# Mutations in a minibinder against a DUF559 domain-containing protein

The target was a DUF559 domain-containing protein from Sphingomonadales.

Target sequence: MSLPEVRLWRELRGSDLRFRRQHPAGPFVLDFYCPAAKLAIEVDGIAHDMGARSLRDEERSAFLKRRGIEMVRIAAGDVLKAPATVAEAIVAVCCERYG

Starting binder: QNKNNLSPATRMKIIIILQQIYYRLKNGKSSEEDKKIVQRLIKEVEKIKGISKEFEKEFKKFKKQFKKYQKSGGSEKDAKKLKKIIKKLIKLLQ

The two are predicted to dock like this:
């Protein structure tokens, strides 16, 4: 796992929600996944916002959609700057989706 | 122009909720769950003290366009307009 992923994992593992890291989803691997909320979390590098629309992105979205899994992308810079803040926001969204 | 007087936690939560809505629009169905998610977004935006004029204007556009999207049963045309507004809202928060 990359440094942003390591820091985010340390915060997520301490929550009441179960998160999985490096979660296999068919031919894809999700950085983090919350089964209770069916929410995938991807930590993206800065360059991904410019040209990340590939055929593989469309295939991943379709695969996750068929399984009721939603995905959010979080900038690696945001995680490095304030990993606890990012984790808190993720947990809040998961709780709203689950409950 | 990051003039919003916004705590980092609220900023991050708003960005994540906007991305959640964007993902749902790409997958095409208007639902009652969309309403609940948008209501949560509105509550978070209401926490902003000293919201920028530019963000406030764009967020009003978002609310109006979401109502149109719902009335059309989730038309692709209205979804495209919402996606553009969401991208701008996220950019204004960066």
């Amino acid at each position: 796992m990359s440094l942003p992923e390591v820091r985010l994992w340390r915060e997520l593992r301490g929550s009441d929600l179960r998160f999985r890291r490096q979660h296999p989803a068919g031919p894809f691997v999700l950085d983090f996944y919350c089964p209770a909320a069916k929410l995938a979390i991807e930590v993206d590098g800065i360059a991904h916002d410019m040209g990340a629309r590939s055929l593989r992105d469309e295939e991943r979205s379709a695969f996750l959609k068929r399984r009721g899994i939603e995905m959010v992308r979080i900038a690696a810079g945001d995680v490095l700057k304030a990993p606890a803040t990012v984790a808190e926001a993720i947990v809040a969204v998961c709780c709203e989706r689950y409950g | 122009q990051n003039k919003n007087n916004l705590s980092p936690a609220t900023r991050m939560k708003i960005i994540i909720i906007l991305q959640q809505i964007y993902y749902r629009l790409k997958n095409g169905k208007s639902s009652e769950e969309d309403k609940k998610i948008v209501q949560r977004l509105i509550k978070e935006v209401e926490k902003i003290k000293g919201i920028s004029k530019e963000f406030e204007k764009e967020f009003k556009k978002f609310k109006k366009q979401f109502k149109k999207y719902q009335k059309s049963g989730g038309s692709e045309k209205d979804a495209k307009k919402l996606k553009k507004i969401i991208k701008k809202l996220i950019k204004l928060l960066q």

All structures and changes in binding described here were predicted, not measured.

1. We began with Y23F, in the binder's first helix. Tyr23 lay against target Glu70 and Met71 and hydrogen-bonded to the backbone of Ser61 and Ile69. The binder with Y23F was predicted to outbind the starting sequence, and became the parent sequence. Phe23 gave up those bonds but packed against target Ser61, Glu70 and Met71, suggesting that the ring mattered more than the hydroxyl.

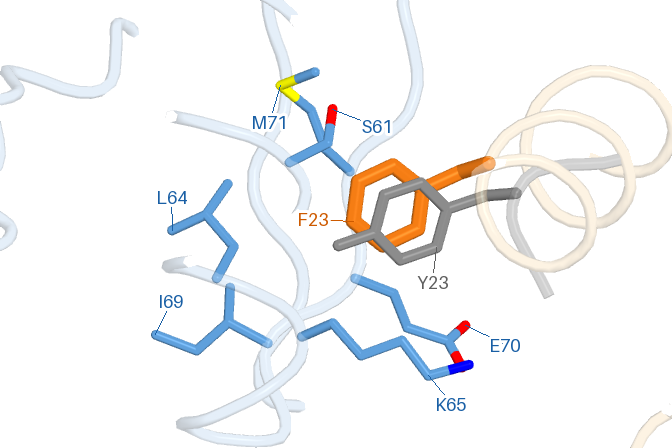
Y23F beside target Ser61, Ile69, Glu70 and Met71, with the old side chain gray, the new one orange and target residues blue. Throughout, dashed lines are the polar contacts of just the one model drawn; the text counts only contacts that most of the models share.

2. Next came Q19W+F23P. Gln19 rested on target strand residues Val72 and Arg73, hydrogen-bonding to the latter's backbone, while Phe23 covered the neighboring patch. This variant was expected to bind far more weakly than the parent sequence. No reliable complex emerged. Proline probably disturbed the helix, and tryptophan may have been too bulky.

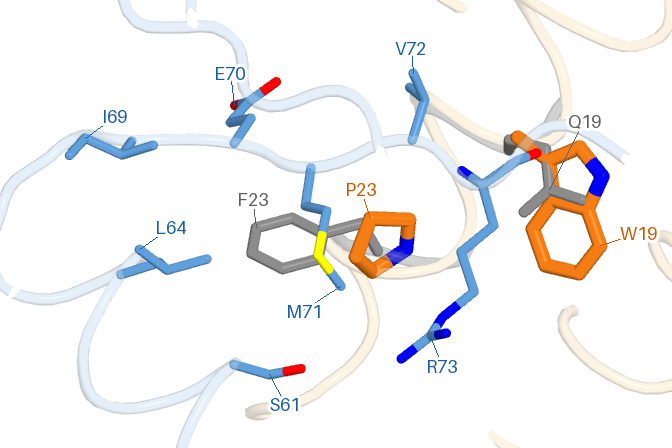
Q19W+F23P laid onto the parent's pose, near target Ser61, Glu70, Met71, Val72 and Arg73.

3. I17V+Q19W replaced Gln19 again, along with Ile17, which grazed target Val93. With these mutations in place, the binder fell far below the parent sequence in predicted binding. It too could not be placed with confidence. The shared tryptophan was the likelier cause, though never tested alone.

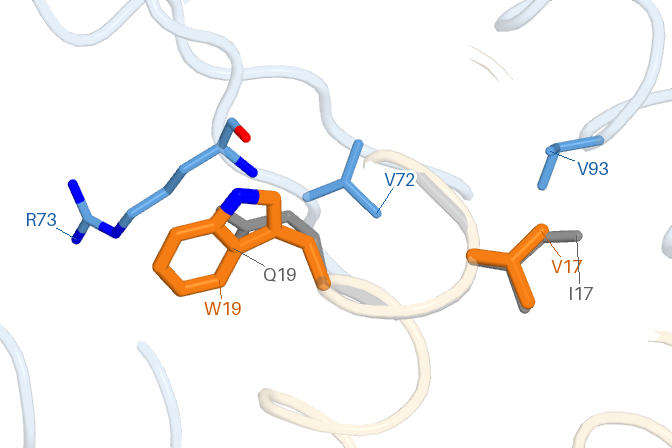
I17V+Q19W laid onto the parent's pose, near target Val72, Arg73 and Val93.

4. Q19E+K87E changed Gln19, beside target Arg73, and Lys87, in the fourth helix away from the interface. This binder was predicted to outbind the parent sequence, and both mutations were kept. Glu19 still lay against target Val72 and Arg73. Its charge plausibly suited the arginine, although no salt bridge appeared here and K87E may have contributed.

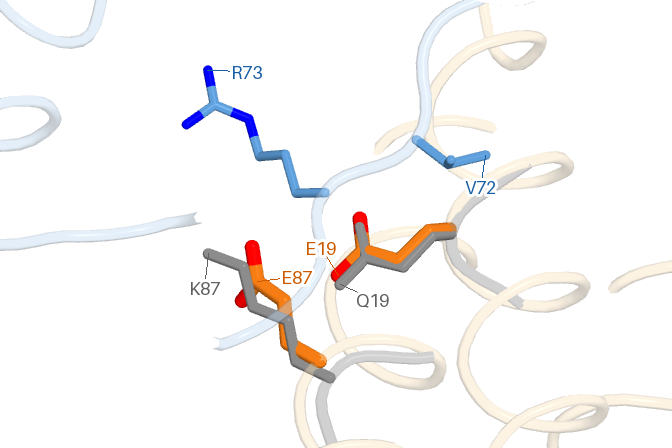
Q19E+K87E, with target Val72 and Arg73.

5. In A9K+K83I, the original Ala9 just brushed target Thr85, and Lys83 had no lasting contact. The variant was expected to bind more strongly than the parent sequence, which it replaced. Lys9 reached target Glu88, and binder Glu19 now formed a salt bridge with target Arg73, though binder Arg40 lost its bridge to target Glu96. Charge complementarity may have helped, but neither mutation was isolated.

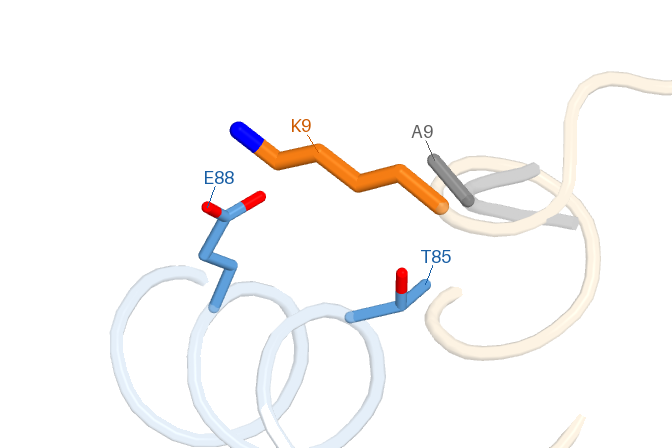
A9K, with target Thr85 and Glu88.

6. E19I replaced the glutamate that touched target Val72 and paired with Arg73. With E19I in place, the binder was predicted to underperform the parent sequence by a wide margin. No dependable binding arrangement was found. A branched hydrocarbon presumably could not substitute for a long polar side chain beside arginine.

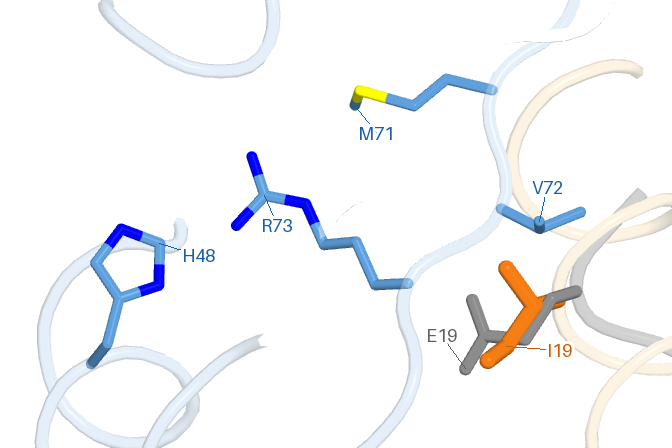
E19I, with target Met71, Val72 and Arg73.

7. F23L exchanged the ring lying on target Ser61, Glu70 and Met71. The binder with F23L greatly underperformed the parent sequence in the prediction. Leu23 held only target Met71, and binder Glu19 lost its packing against the strand. The patch apparently needed a broad aromatic surface, beyond mere hydrophobicity.

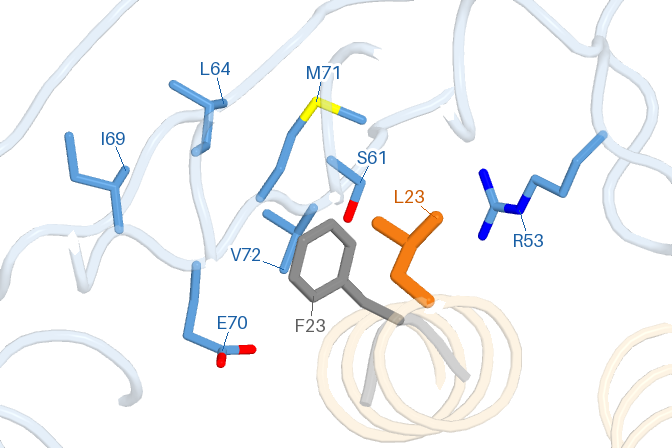
F23L, with target Ser61, Leu64, Glu70 and Met71.

8. K13I+I17R involved Lys13, which touched target Ala92 and paired with Glu96, and Ile17, at the fringe of target Val93. The variant was expected to show stronger binding than the parent sequence, and became the new parent. Ile13 settled on target Ala89, while Arg17 took over the bridge to Glu96. The exchange seemed to match each side chain to its part of the target helix.

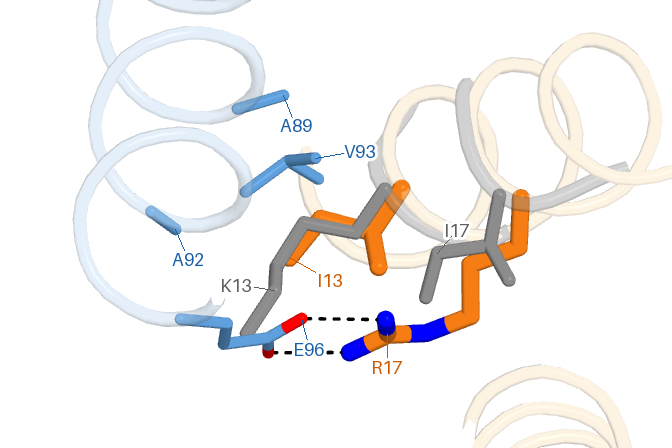
K13I+I17R, with target Ala89, Ala92, Val93 and Glu96.

9. K29L+E33K altered a loop residue and a second-helix residue, neither steadily touching the target. With both in place, the binder roughly matched the parent sequence in predicted binding, and the parent stayed. Leu29 met target Lys65 and Lys33 paired with Glu70, but binder Asn27 lost its packing on Lys65, perhaps offsetting the gains.

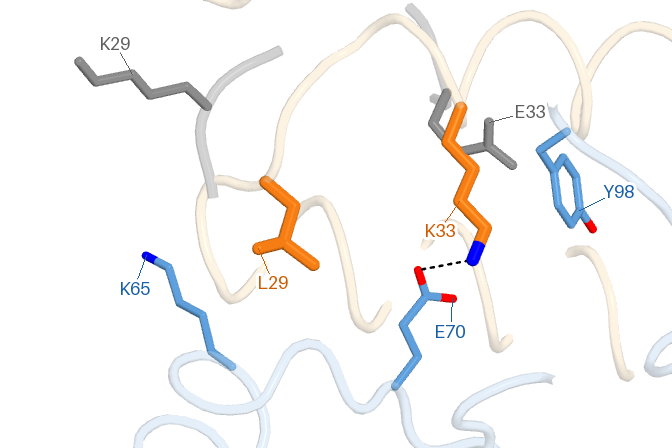
K29L+E33K, with target Lys65, Glu70 and Tyr98.

10. I16V+E19L changed Ile16, nestled among target Val72, Ile74, Ala89, Ile90 and Val93, and Glu19, the partner of target Arg73. This binder was predicted to fall well short of the parent sequence. Val16 reached only target Ala89 and Val93, and Leu19 only Val72. A poorly filled hydrophobic site and a lost salt bridge could both have hurt.

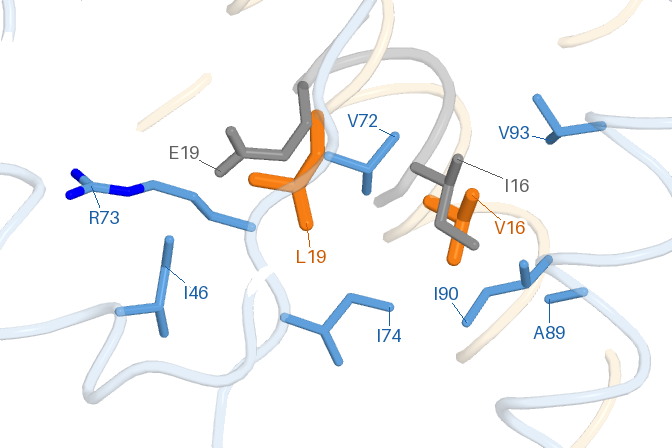
I16V+E19L, with target Val72, Arg73, Ile74, Ala89, Ile90 and Val93.

11. F23L+R24W replaced the Phe23 ring and Arg24, which paired with target Glu70 but sat near the like-charged Arg97. The variant was expected to bind much more weakly than the parent sequence. Leu23 again held only target Met71, and Trp24 merely skimmed Lys65. Since F23L alone had been very costly, the tryptophan's share was unclear.

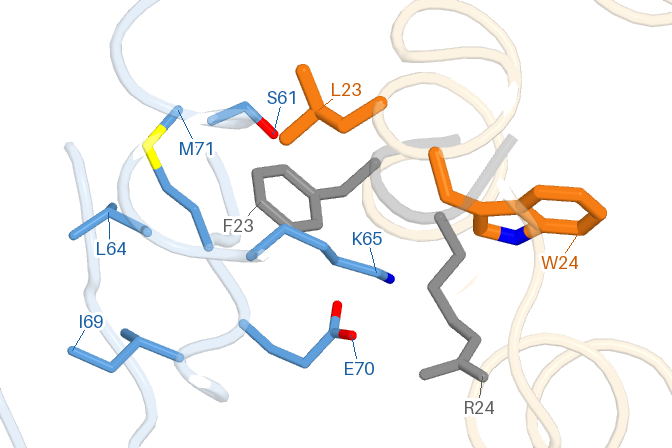
F23L+R24W, with target Ser61, Lys65, Glu70 and Met71.

12. E33K, now alone, reversed a charge that had no steady target partner. With E33K in place, the binder was predicted to match the parent sequence, and the mutation was not kept. Lys33 paired with target Glu70 and touched Tyr98. Binder Arg24 already engaged Glu70, so another cation there may have been redundant.

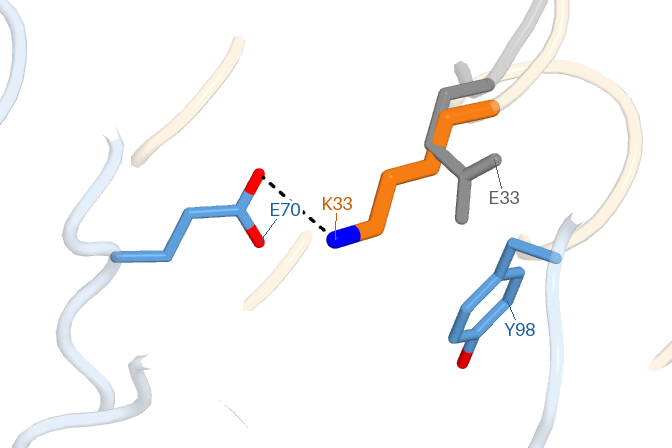
E33K, with target Glu70 and Tyr98.

13. F23W+G28I changed Phe23, on the target's Met71 patch, and loop residue Gly28, which grazed target Lys65. This binder about matched the parent sequence in the prediction, and the parent was retained. Trp23 preserved the ring's contacts and added target Leu64, while Ile28 found no partner and binder Asn27 lost packing. A larger aromatic seemed to be tolerated.

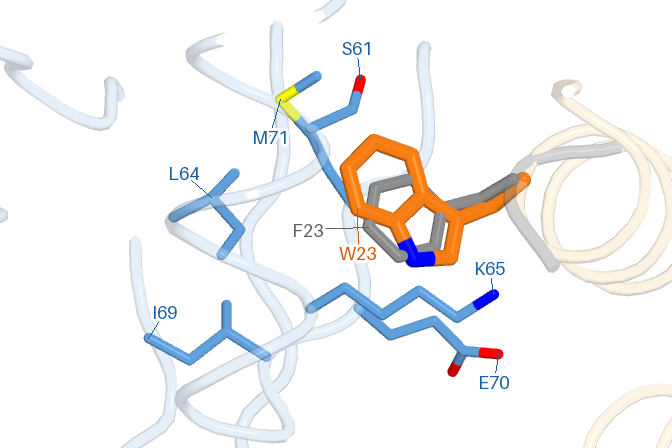
F23W, with target Ser61, Leu64, Glu70 and Met71.

14. I15T replaced a first-helix residue that only lightly touched target Asp78. The variant was expected to show weaker binding than the parent sequence. Thr15 made no stable contact, but so small a loss hardly explained the result. Threonine may have supported the helix less well.

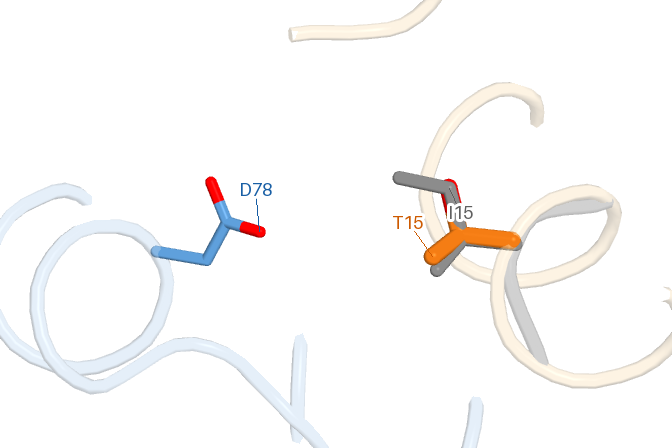
I15T, with target Asp78.

15. M12I+F55L involved Met12, against target Asp78 and Val86, and Phe55, in the third helix off the interface. With these in place, the binder was predicted to equal the parent sequence, and neither was adopted. Ile12 traded target Asp78 for Thr85, while binder Ile16 lost target Ile90 and Val93. Packing appeared to shift without improving.

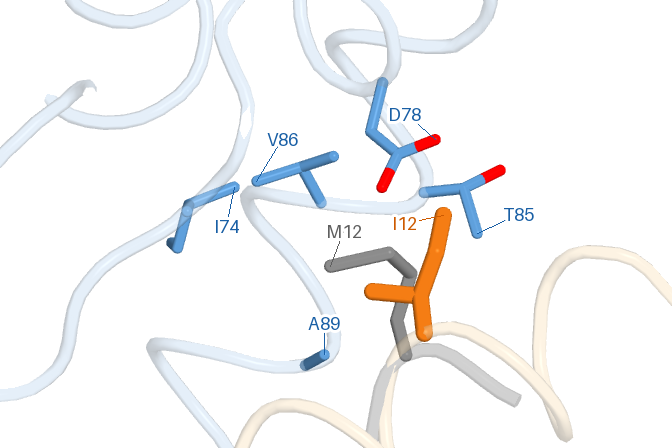
M12I, with target Asp78, Thr85 and Val86.

16. R24K+R40E changed two arginines, the first paired with target Glu70 and the second, from the binder's second helix, with target Glu96. This binder was predicted to underperform the parent sequence. Lys24 kept the arginine's contacts, whereas Glu40 lost touch with the target. The charge reversal near Glu96 was therefore the more plausible cause.

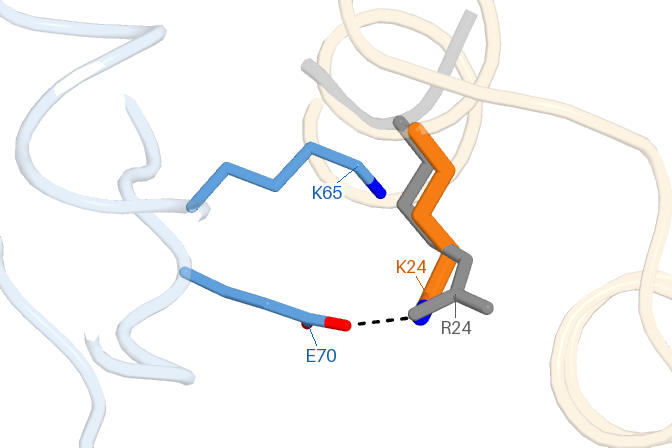
R24K, with target Lys65 and Glu70.

17. E19S+R24K replaced Glu19 and Arg24, the partners of target Arg73 and Glu70. The variant was expected to show far weaker binding than the parent sequence. Lys24 again kept its bridge. Ser19 touched target Val72 and hydrogen-bonded to the Arg73 backbone, but lost the salt bridge. Polarity without length or charge was probably insufficient.

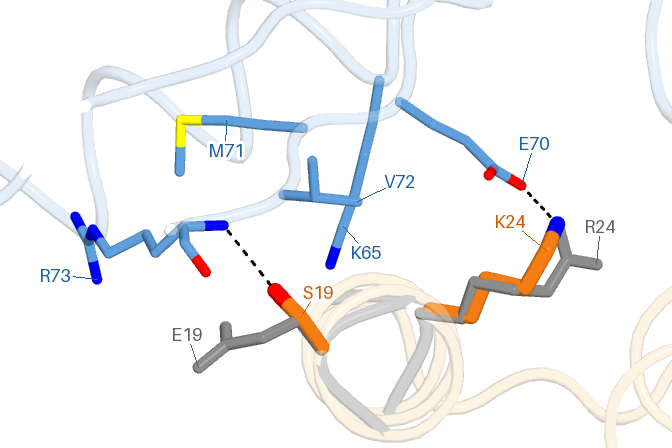
E19S+R24K, with target Glu70, Val72 and Arg73.

18. P8L+F23L combined a change at first-helix Pro8, which brushed target Thr85, with replacement of the Phe23 ring. With both in place, the binder dropped far below the parent sequence in predicted binding. Leu8 packed against target Thr85, and binder Lys26 paired with target Glu58, but Leu23 retained only Met71. The peripheral gains apparently could not replace the ring.

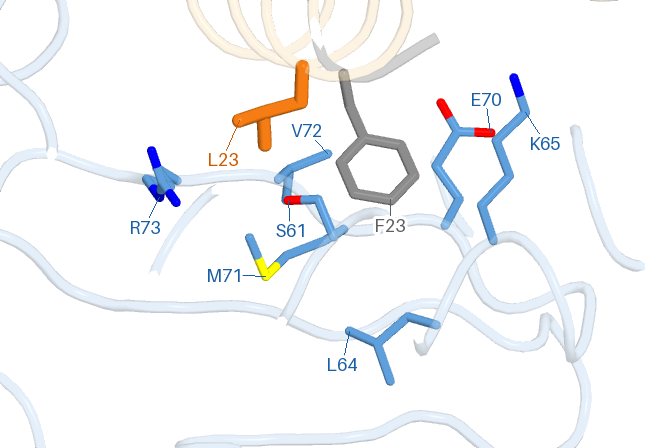
F23L, with target Ser61, Glu70 and Met71.

19. P8L+Q20I changed Pro8, near target Thr85, and Gln20, which rested on target Val72. This binder was predicted to underperform the parent sequence. Leu8 met target Thr85 and Ile20 reached Leu39 as well as Val72, but binder Arg11 lost its bridge to target Asp78, and binder Ile16 lost target Val72. The new packing may have displaced more useful contacts.

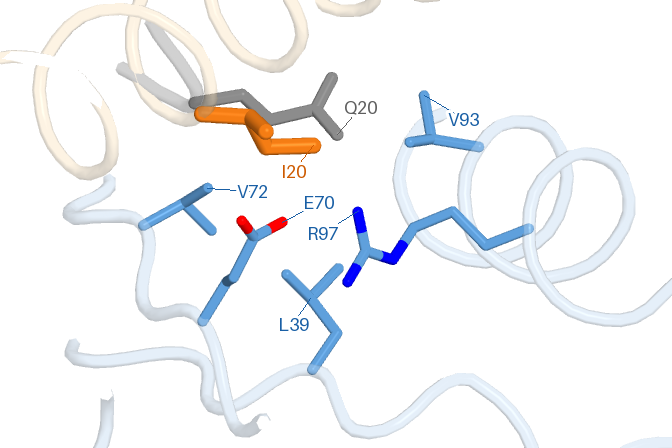
Q20I, with target Leu39, Val72 and Val93.

The best design was thus mutant 8, carrying A9K+K13I+I17R+Q19E+Y23F+K83I+K87E. Its interface was modelled with confidence, and its predicted binding was far better than at the start.

Final binder: QNKNNLSPKTRMIIIIRLEQIYFRLKNGKSSEEDKKIVQRLIKEVEKIKGISKEFEKEFKKFKKQFKKYQKSGGSEKDAKKLIKIIEKLIKLLQ

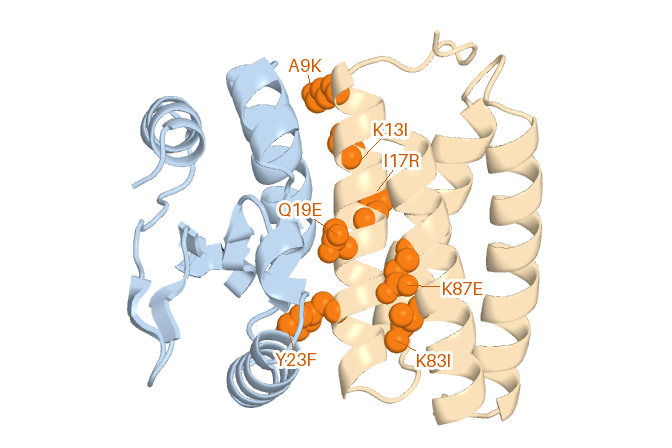
The final complex, with the target pale blue, the binder pale orange and side chains that differ from the start as orange spheres.

So what did this target want? The predictions favored a first helix laid along the target's Glu70–Ile74 strand and the helices beside it. Binder Ile16 filled the hydrophobic center, supported by Met12 and Ile13. Position 23 needed an aromatic ring over target Ser61, Glu70 and Met71, with phenylalanine preferred to tyrosine and tryptophan apparently acceptable. Position 19 called for a long polar side chain beside target Arg73, and glutamate served best. Around these, binder Arg11 paired with target Asp78, Arg24 with Glu70, and Arg17 and Arg40 with Glu96.

The predictions argued against leucine at binder position 23, isoleucine at 19 and threonine at 15. Less directly, since other mutations came with them, they disfavored proline at 23, tryptophan, leucine or serine at 19, a smaller residue at 16 and an acid at 40. Extra contacts at the rim did not reliably improve predicted binding, and did not compensate for losing the central ring.